# Reshaping a nanobody against a PTS IIB subunit

The target is the lactose/cellobiose-specific PTS system IIB subunit from Erysipelotrichaceae.

Target: MKALIICQFAITSKNMITKVIQYAREHGNDISVECASVSEIAELPFENYQAVLLAPQVRNYLKNVTEKCAPLHIPVNSIDVVAYGLQDPEKVLNQIKKMLNHPL

Starting nanobody, numbered sequentially like the target: QVQLQESGGGLVQAGGSLRLSCAASGRINSDFIMGWFRQAPGTEREFVAAIWRRDDSTYYADSVKGRFTISIDKAKNTVYLQMNSLKPEDTAVYYCAAYDLDPHGPLIKYWGQGTQVTVSS

Predicted complex (target, then binder):
């Protein structure tokens, strides 16, 4: 299972993503996470992902990304702002798991 | 550099109310999230409530929804936690926290020194 996180600059969420991947590995979850910039939205291969999340700073792109992903039946949401700000890997992973278990 | 100072803790009977304050000093911009965490002895620090300065959106732990209200006075850089219908399980040291979500700056976490809240049955 692979999730995509979209942020202002691709590196902005890198520390949080590293924590989420490590937490998932330590707790037996087979979920990988990748990061992309909002500047890449037009060229992103959304079909390669099972869930797409936006960092809170770029949640104004939610409608645009949802329109691109809806034909692919890929769920899109913004990351919970508290979980993102705390870099809380458990809360972020739980949001991803909820999206993967309840696709569009 | 941001400094946070909590006040308003104390002893209260179950069912009672308290109002916590957290005054922030230093540079605070619109991308800061300010909020409250708590820690009871022998447990990990847990999230209570937060408010995002940019759009005033609020966030609550499930255990406090409907009983606690977070608010902000941006002119005073002060965040308040109104705690109603208090229960003995709300007993903890309450910490104010602040985070910078500015995509052009580092993520920064600031913590206050804590204020004790004790709810007796």
């Amino acid at each position: 299972m692979k999730a995509l996180i979209i942020c202002q600059f691709a590196i902005t969420s890198k520390n949080m993503i590293t924590k989420v991947i490590q937490y998932a590995r330590e707790h037996g979850n087979d979920i990988s996470v990748e990061c992309a910039s909002v500047s890449e939205i037009a060229e992103l291969p959304f079909e390669n992902y099972q869930a797409v999340l936006l960092a809170p700073q770029v949640r104004n792109y939610l409608k645009n990304v949802t329109e691109k992903c809806a034909p692919l039946h890929i769920p899109v949401n913004s990351i919970d702002v508290v979980a993102y700000g705390l870099q809380d890997p458990e809360k972020v992973l739980n949001q991803i798991k909820k999206m993967l278990n309840h696709p569009l | 550099q941001v400094q946070l100072q909590e006040s308003g803790g104390g002893l209260v009977q179950a069912g009672g109310s308290l109002r916590l304050s957290c005054a922030a000093s230093g540079r605070i911009n619109s991308d800061f999230i300010m909020g409250w965490f708590r820690q009871a002895p022998g447990t990990e620090r847990e999230f209570v409530a937060a408010i995002w300065r940019r759009d005033d959106s609020t966030y609550y732990a499930d255990s406090v929804k409907g009983r606690f209200t977070i608010s902000i006075d941006k002119a005073k850089n002060t965040v308040y936690l109104q705690m109603n219908s208090l229960k003995p399980e709300d007993t903890a040291v309450y910490y104010c926290a602040a985070y910078d979500l500015d995509p052009h700056g580092p993520l920064i976490k600031y913590w206050g020194q804590g204020t004790q809240v004790t709810v007796s049955s």

All structures and effects on binding here are computed predictions rather than measurements.

## I33L

The binder's I33 sits in CDR1, with no contacts to assign because the starting complex is too uncertain. True or false: I33L weakens predicted binding?

Result: False, predicted binding strengthens, and this variant becomes the parent. L33 rests against the target's V81, whose hydrophobic surface may suit leucine's shape better than isoleucine's.

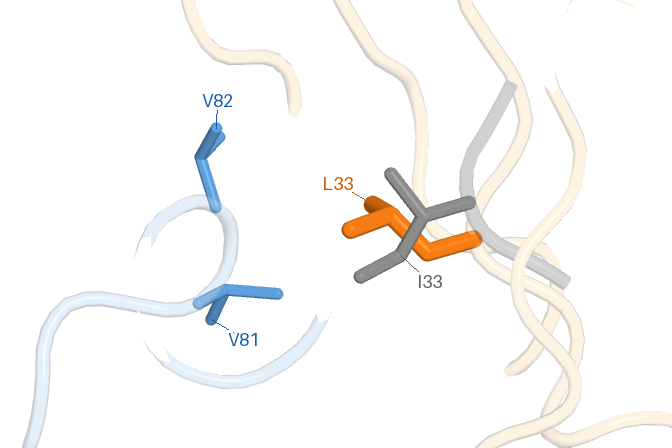
I33L near the target's V81 and V82, with the old side chain gray, the new one orange and target residues blue. Only one of the repeated predictions is pictured each time, with dashes for its possible hydrogen bonds; the description keeps to bonds found in a majority of the models.

## R54H and S57Y

In CDR2, R54 touches the target's Q57 and hydrogen-bonds to its backbone, while S57 hydrogen-bonds to the target's R59. Which should bind more strongly, variant or parent?

Result: The parent, by a wide predicted margin. The variant has no reliable placement, perhaps because both bonds are disrupted.

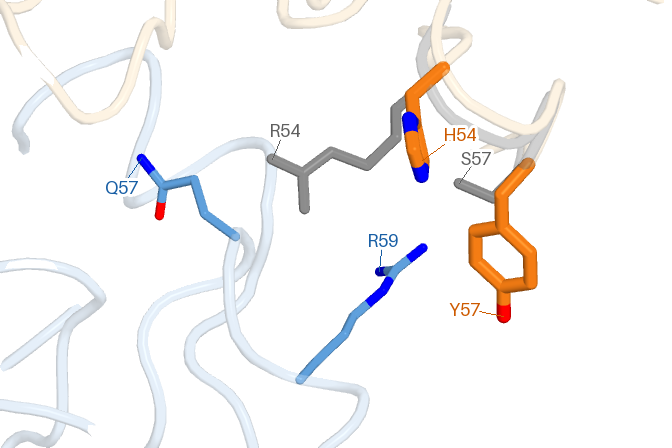
R54H and S57Y laid onto the parent's pose, near the target's Q57 and R59.

## R54D and Y99E

R54 again changes, along with CDR3's Y99, which lies against the target's G85 and L86. Which way does predicted binding move?

Result: Sharply downward. No convincing complex emerges. Glutamate beside a hydrophobic patch could be costly, as could reversing the charge at 54.

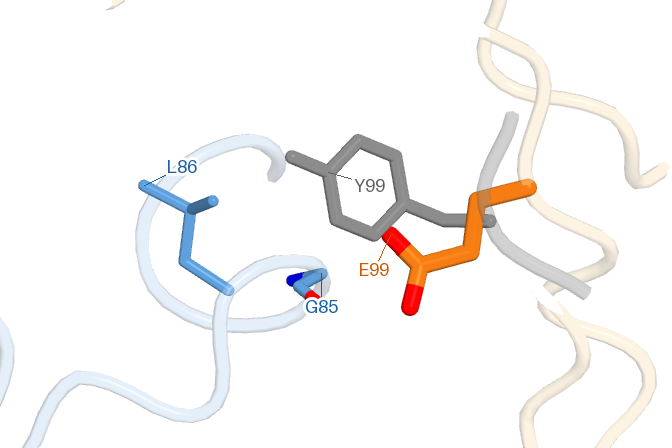
Y99E beside the target's G85 and L86.

## Y59P and L101F

CDR2's Y59 hydrogen-bonds to the target's R59 and covers V81 and V82. CDR3's L101 meets the target's Y84, and its backbone bonds to Q57. Is this variant an improvement?

Result: No, a large predicted regression, with an uncertain pose. Proline removes the hydroxyl and aromatic ring, while phenylalanine may crowd its neighbours.

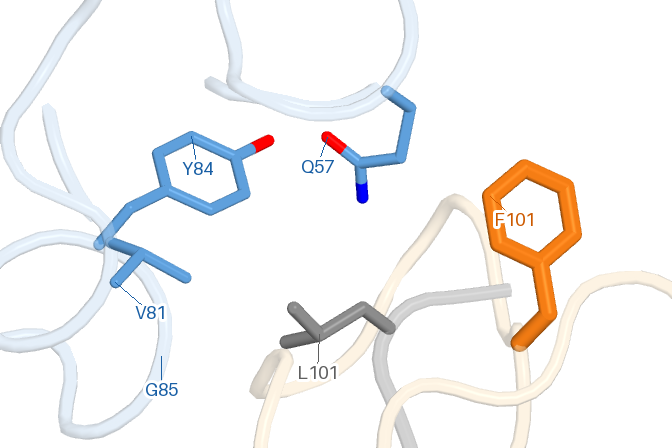
L101F among the target's Q57, V81, Y84 and G85.

## R54N and L107H

R54, the partner of the target's Q57, changes alongside CDR3's L107, which contacts the target's Y84 and Q87. What happens to complex formation?

Result: It is predicted to be disfavoured, and the placement becomes unreliable. Asparagine's shorter reach or histidine's polarity could be responsible.

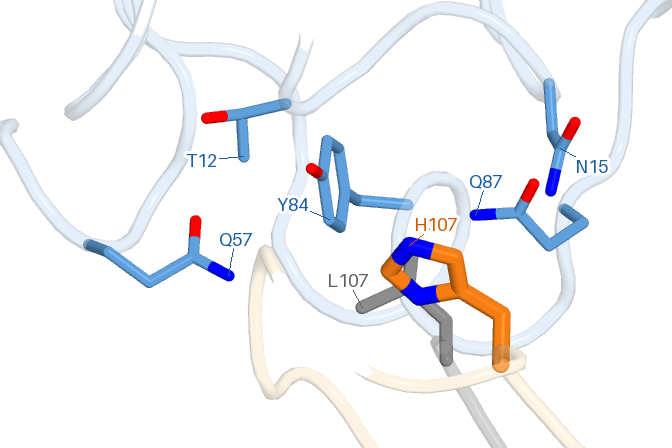
L107H with the target's T12, N15, Q57, Y84 and Q87.

## R54Y and L107Y

The same binder residues, facing the target's Q57 and its Y84 and Q87 respectively, now become tyrosines. Is that bad news?

Result: Yes, predicted binding suffers. Y107 touches the target's G85 and Q87 and bonds to the G85 backbone, but Y54 finds no lasting partner. The binder's S57 and Y59 also lose their bonds to the target's R59, which may outweigh the gain.

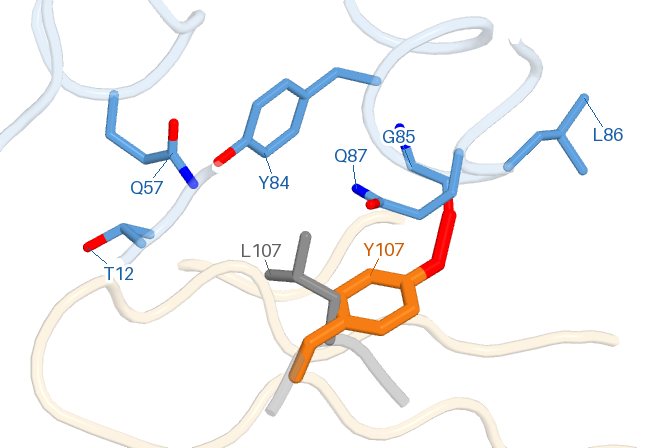
L107Y with the target's T12, Q57 and Y84 through Q87.

## D55R, Y59S and L101M

CDR2's D55 forms a salt bridge with the target's R59. The binder's Y59 contacts the target's R59, V81 and V82, and L101 contacts Q57 and Y84. True or false: this variant weakens predicted binding?

Result: True, severely, and no dependable pose remains. Turning a salt bridge into repulsion is a plausible cause, though the other substitutions may contribute.

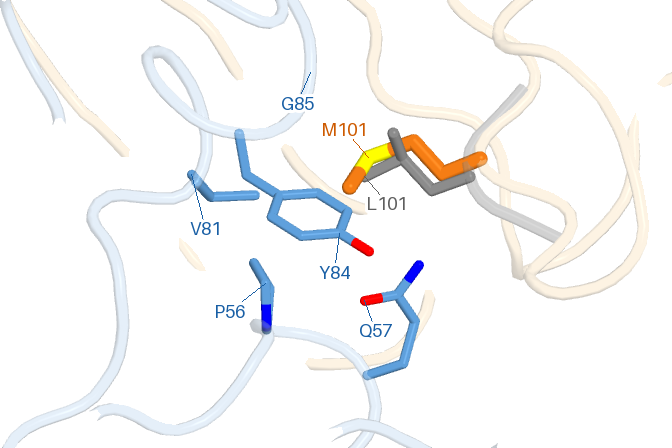
L101M among the target's P56, Q57, V81, Y84 and G85.

## W52Y and L107V

CDR2's W52 spans the target's P56, Q57, R59 and V81, while L107 meets its Y84 and Q87. How does the variant rank against the parent?

Result: It is predicted to bind more strongly and becomes the parent. Y52 keeps the target's P56, R59 and V81, and V107 keeps Q87. The binder's D31 replaces R54 against the target's Q57. Smaller side chains may let the loops settle better, but neither substitution is tested alone.

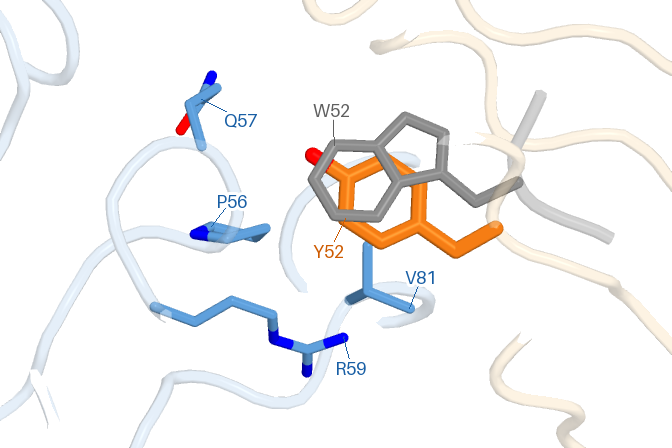
W52Y with the target's P56, Q57, R59 and V81.

## Y52I

The binder's new Y52 lies across the target's P56, R59 and V81. In which direction does isoleucine push predicted binding?

Result: Steeply down, leaving the pose unresolved. A branched aliphatic side chain probably cannot replace the broad face of tyrosine or tryptophan.

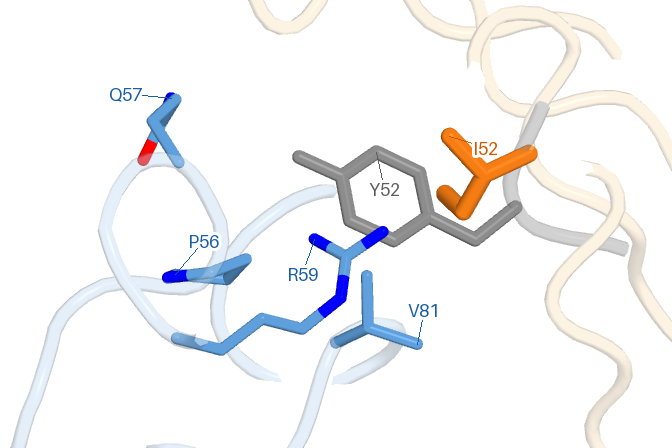
Y52I with the target's P56, Q57, R59 and V81.

## N29D, H104R and K109Q

CDR3's H104 touches the target's F9, while N29 in CDR1 and K109 in CDR3 have no persistent partners. Does this variant improve on the parent?

Result: Yes, a predicted improvement, and all three substitutions carry forward. R104 stays against F9, while D29 and Q109 remain unengaged. The binder's P103 trades the target's Q8 for a backbone bond to N15, P106 reaches K14, and R54 regains Q57. Arginine can pair well with an aromatic ring, but the credit cannot be divided.

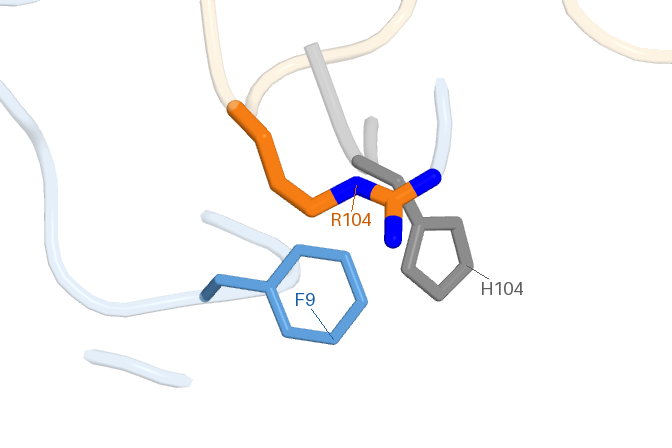
H104R beside the target's F9.

## R54L, Y99I and G105Y

R54 contacts the target's Q57, and Y99 its G85 and L86. CDR3's G105 only grazes the target's T12, K14 and N15. How should complex formation respond?

Result: It is predicted to be essentially unaffected, so the parent stays. L54 skims the target's P56 and Q57, I99 retains G85, and Y105 has no stable partner. The binder's P103 switches its backbone bond from the target's N15 to T12. Gains and losses may cancel.

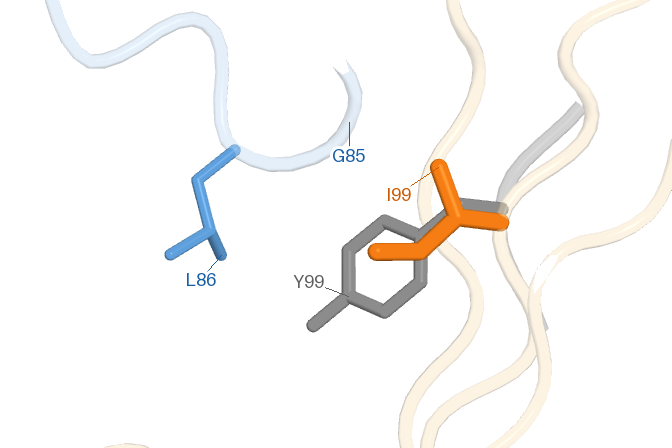
Y99I beside the target's G85 and L86.

## Y52H

In this parent, Y52 covers the target's P56, R59 and V81 and hydrogen-bonds to the P56 backbone. Does histidine spell trouble?

Result: Yes, predicted binding falls heavily, and the pose becomes doubtful. Tryptophan and tyrosine both support a complex, so aromaticity seems insufficient without a large ring surface.

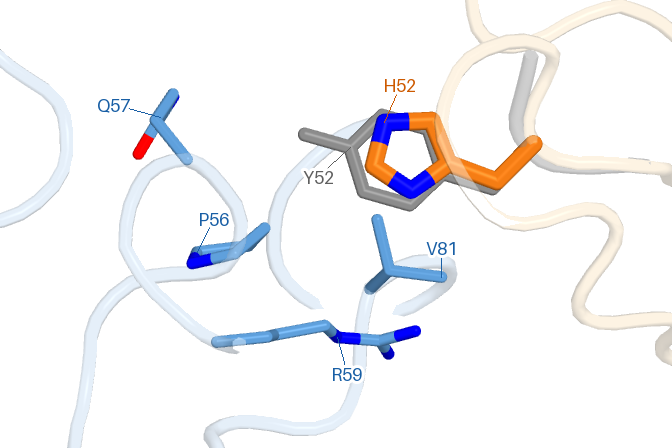
Y52H laid onto the parent's pose, near the target's P56, Q57, R59 and V81.

## L33M, P103L and P106R

L33 touches the target's V81. In CDR3, P103 meets the target's F9 and Q57 and bonds through its backbone to N15, while P106 meets K14. True or false: predicted binding weakens?

Result: True, drastically, with no trustworthy placement. Losing both prolines may loosen CDR3, and arginine could repel the target's K14. Methionine's share is unknown.

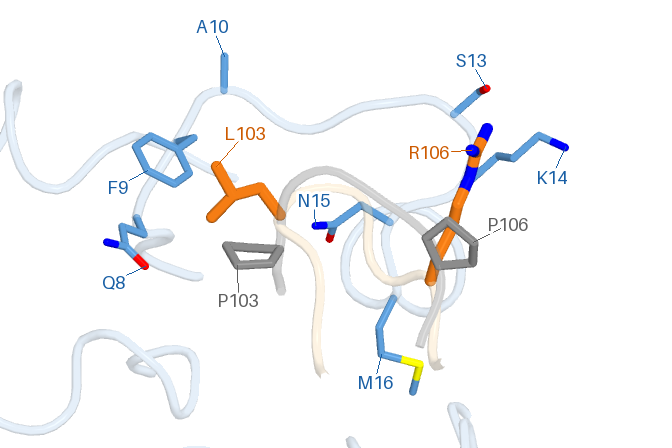
P103L and P106R laid onto the parent's pose, near the target's Q8 through A10 and S13 through M16.

## G105Y

The binder's G105, which brushes the target's T12, K14 and N15, now changes alone. Which ranks higher, variant or parent?

Result: The parent is predicted to bind more strongly. Y105 gains no lasting contact, and the binder's D31 and R54 leave the target's Q57. Glycine may permit a turn that tyrosine strains. By inference, R54L, Y99I or both offset this cost earlier.

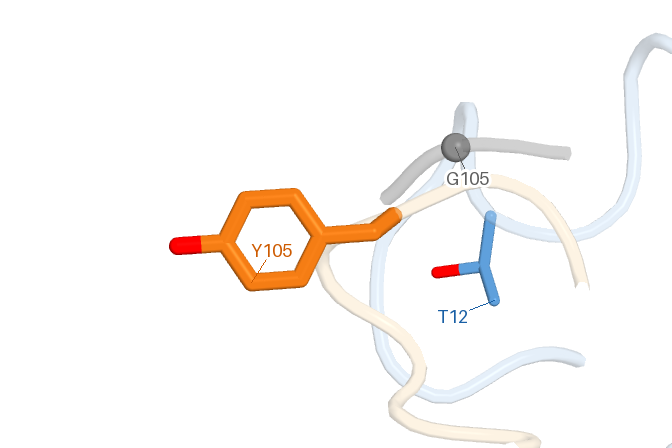
G105Y near the target's T12.

## R104Y and P106S

The binder's R104 lies against the target's F9, and P106 against its K14. Does predicted binding rise or fall?

Result: It falls a long way. Y104 still meets F9, and S106 hydrogen-bonds to the target's N15, so these contacts explain little. Losing the charge or the proline's rigidity may matter.

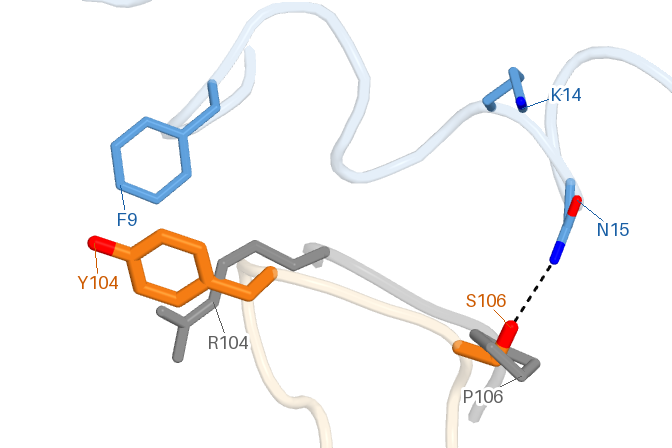
R104Y and P106S with the target's F9, K14 and N15.

## D31G, P103E and R104G

CDR1's D31 touches the target's Q57, P103 its F9, N15 and Q57, and R104 its F9. Is this variant a step forward?

Result: No, a major predicted setback. Neither glycine holds a contact, and E103 lies against the target's Q8, T12 and Q57. Both CDR3 positions abandon F9, plausibly costing hydrophobic contact.

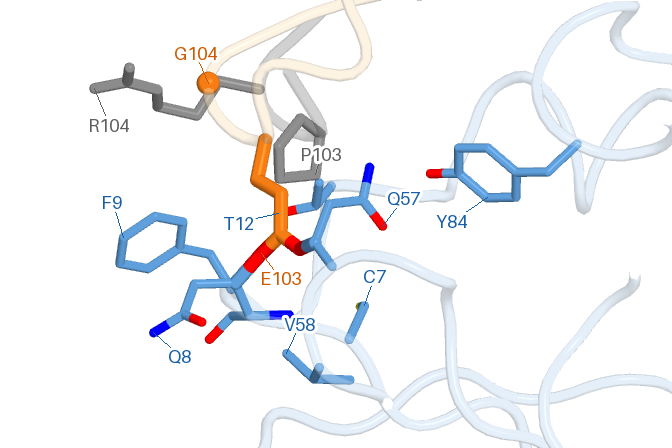
P103E and R104G with the target's C7 through F9, T12, Q57, V58 and Y84.

## D31S, R53G and Y99I

D31 contacts the target's Q57, CDR2's R53 has no regular partner, and Y99 meets the target's G85 and L86. What is the forecast for complex formation?

Result: It is predicted to be favoured, and all three substitutions are kept. S31 and G53 make no sustained contact, while I99 retains G85. The binder's Q109 now bonds to the G85 backbone, and P103 shifts from the target's N15 to Q8 and T12. Smaller side chains may allow this reseating, though none earns individual credit.

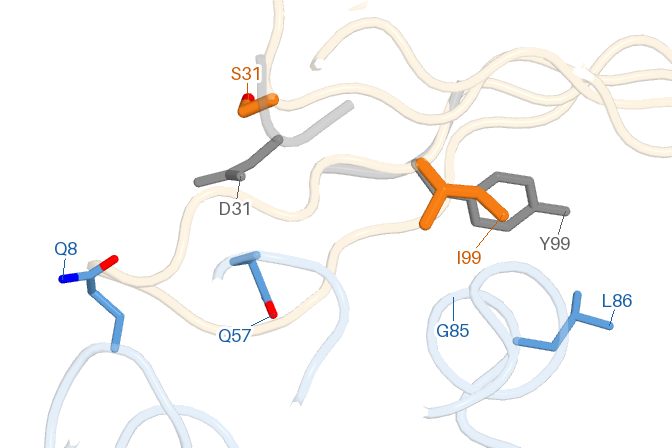
Y99I and D31S with the target's Q8, Q57, G85 and L86.

## The final design

That last variant is the best overall, with a confidently modelled interface and far better predicted binding than the start. It carries N29D, D31S, I33L, W52Y, R53G, Y99I, H104R, L107V and K109Q.

Final nanobody: QVQLQESGGGLVQAGGSLRLSCAASGRIDSSFLMGWFRQAPGTEREFVAAIYGRDDSTYYADSVKGRFTISIDKAKNTVYLQMNSLKPEDTAVYYCAAIDLDPRGPVIQYWGQGTQVTVSS

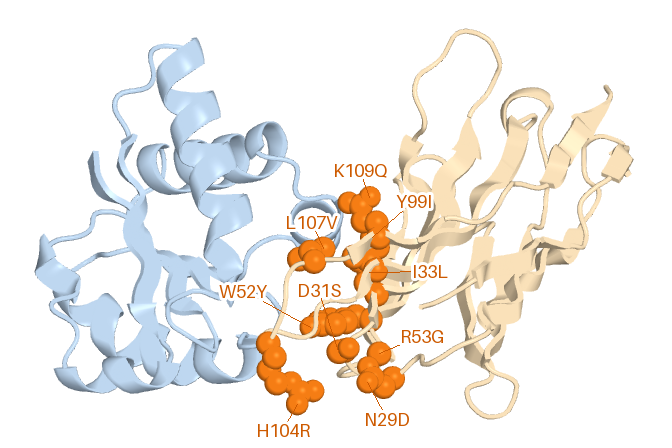
The final complex, with the target pale blue, the binder pale orange and side chains that differ from the start as orange spheres.

## What this target wants

The predictions favor hydrophobic cover for the target's V81, V82 and Y84 through L86. The binder supplies it with L33, I99, L101 and V107, plus framework residues F37, F47 and W111. Its polar Q109 bonds to the backbone of the target's G85 and L86.

Around the target's R59, the models favor a large aromatic at binder position 52, an acidic D55, and hydroxyls at S57 and Y59. Position 54 is less settled: arginine bonds to the target's N60 but sits near the like-charged R59.

In CDR3, the predictions favor L101's backbone bond to the target's Q57, P103 and R104 against its F9, and keeping G105 and P106. The clearest things to avoid are isoleucine or histidine at 52 and tyrosine at 105. Proline replacements, a positive charge at 55 and an acid at 99 also look risky, though each appears only alongside other substitutions.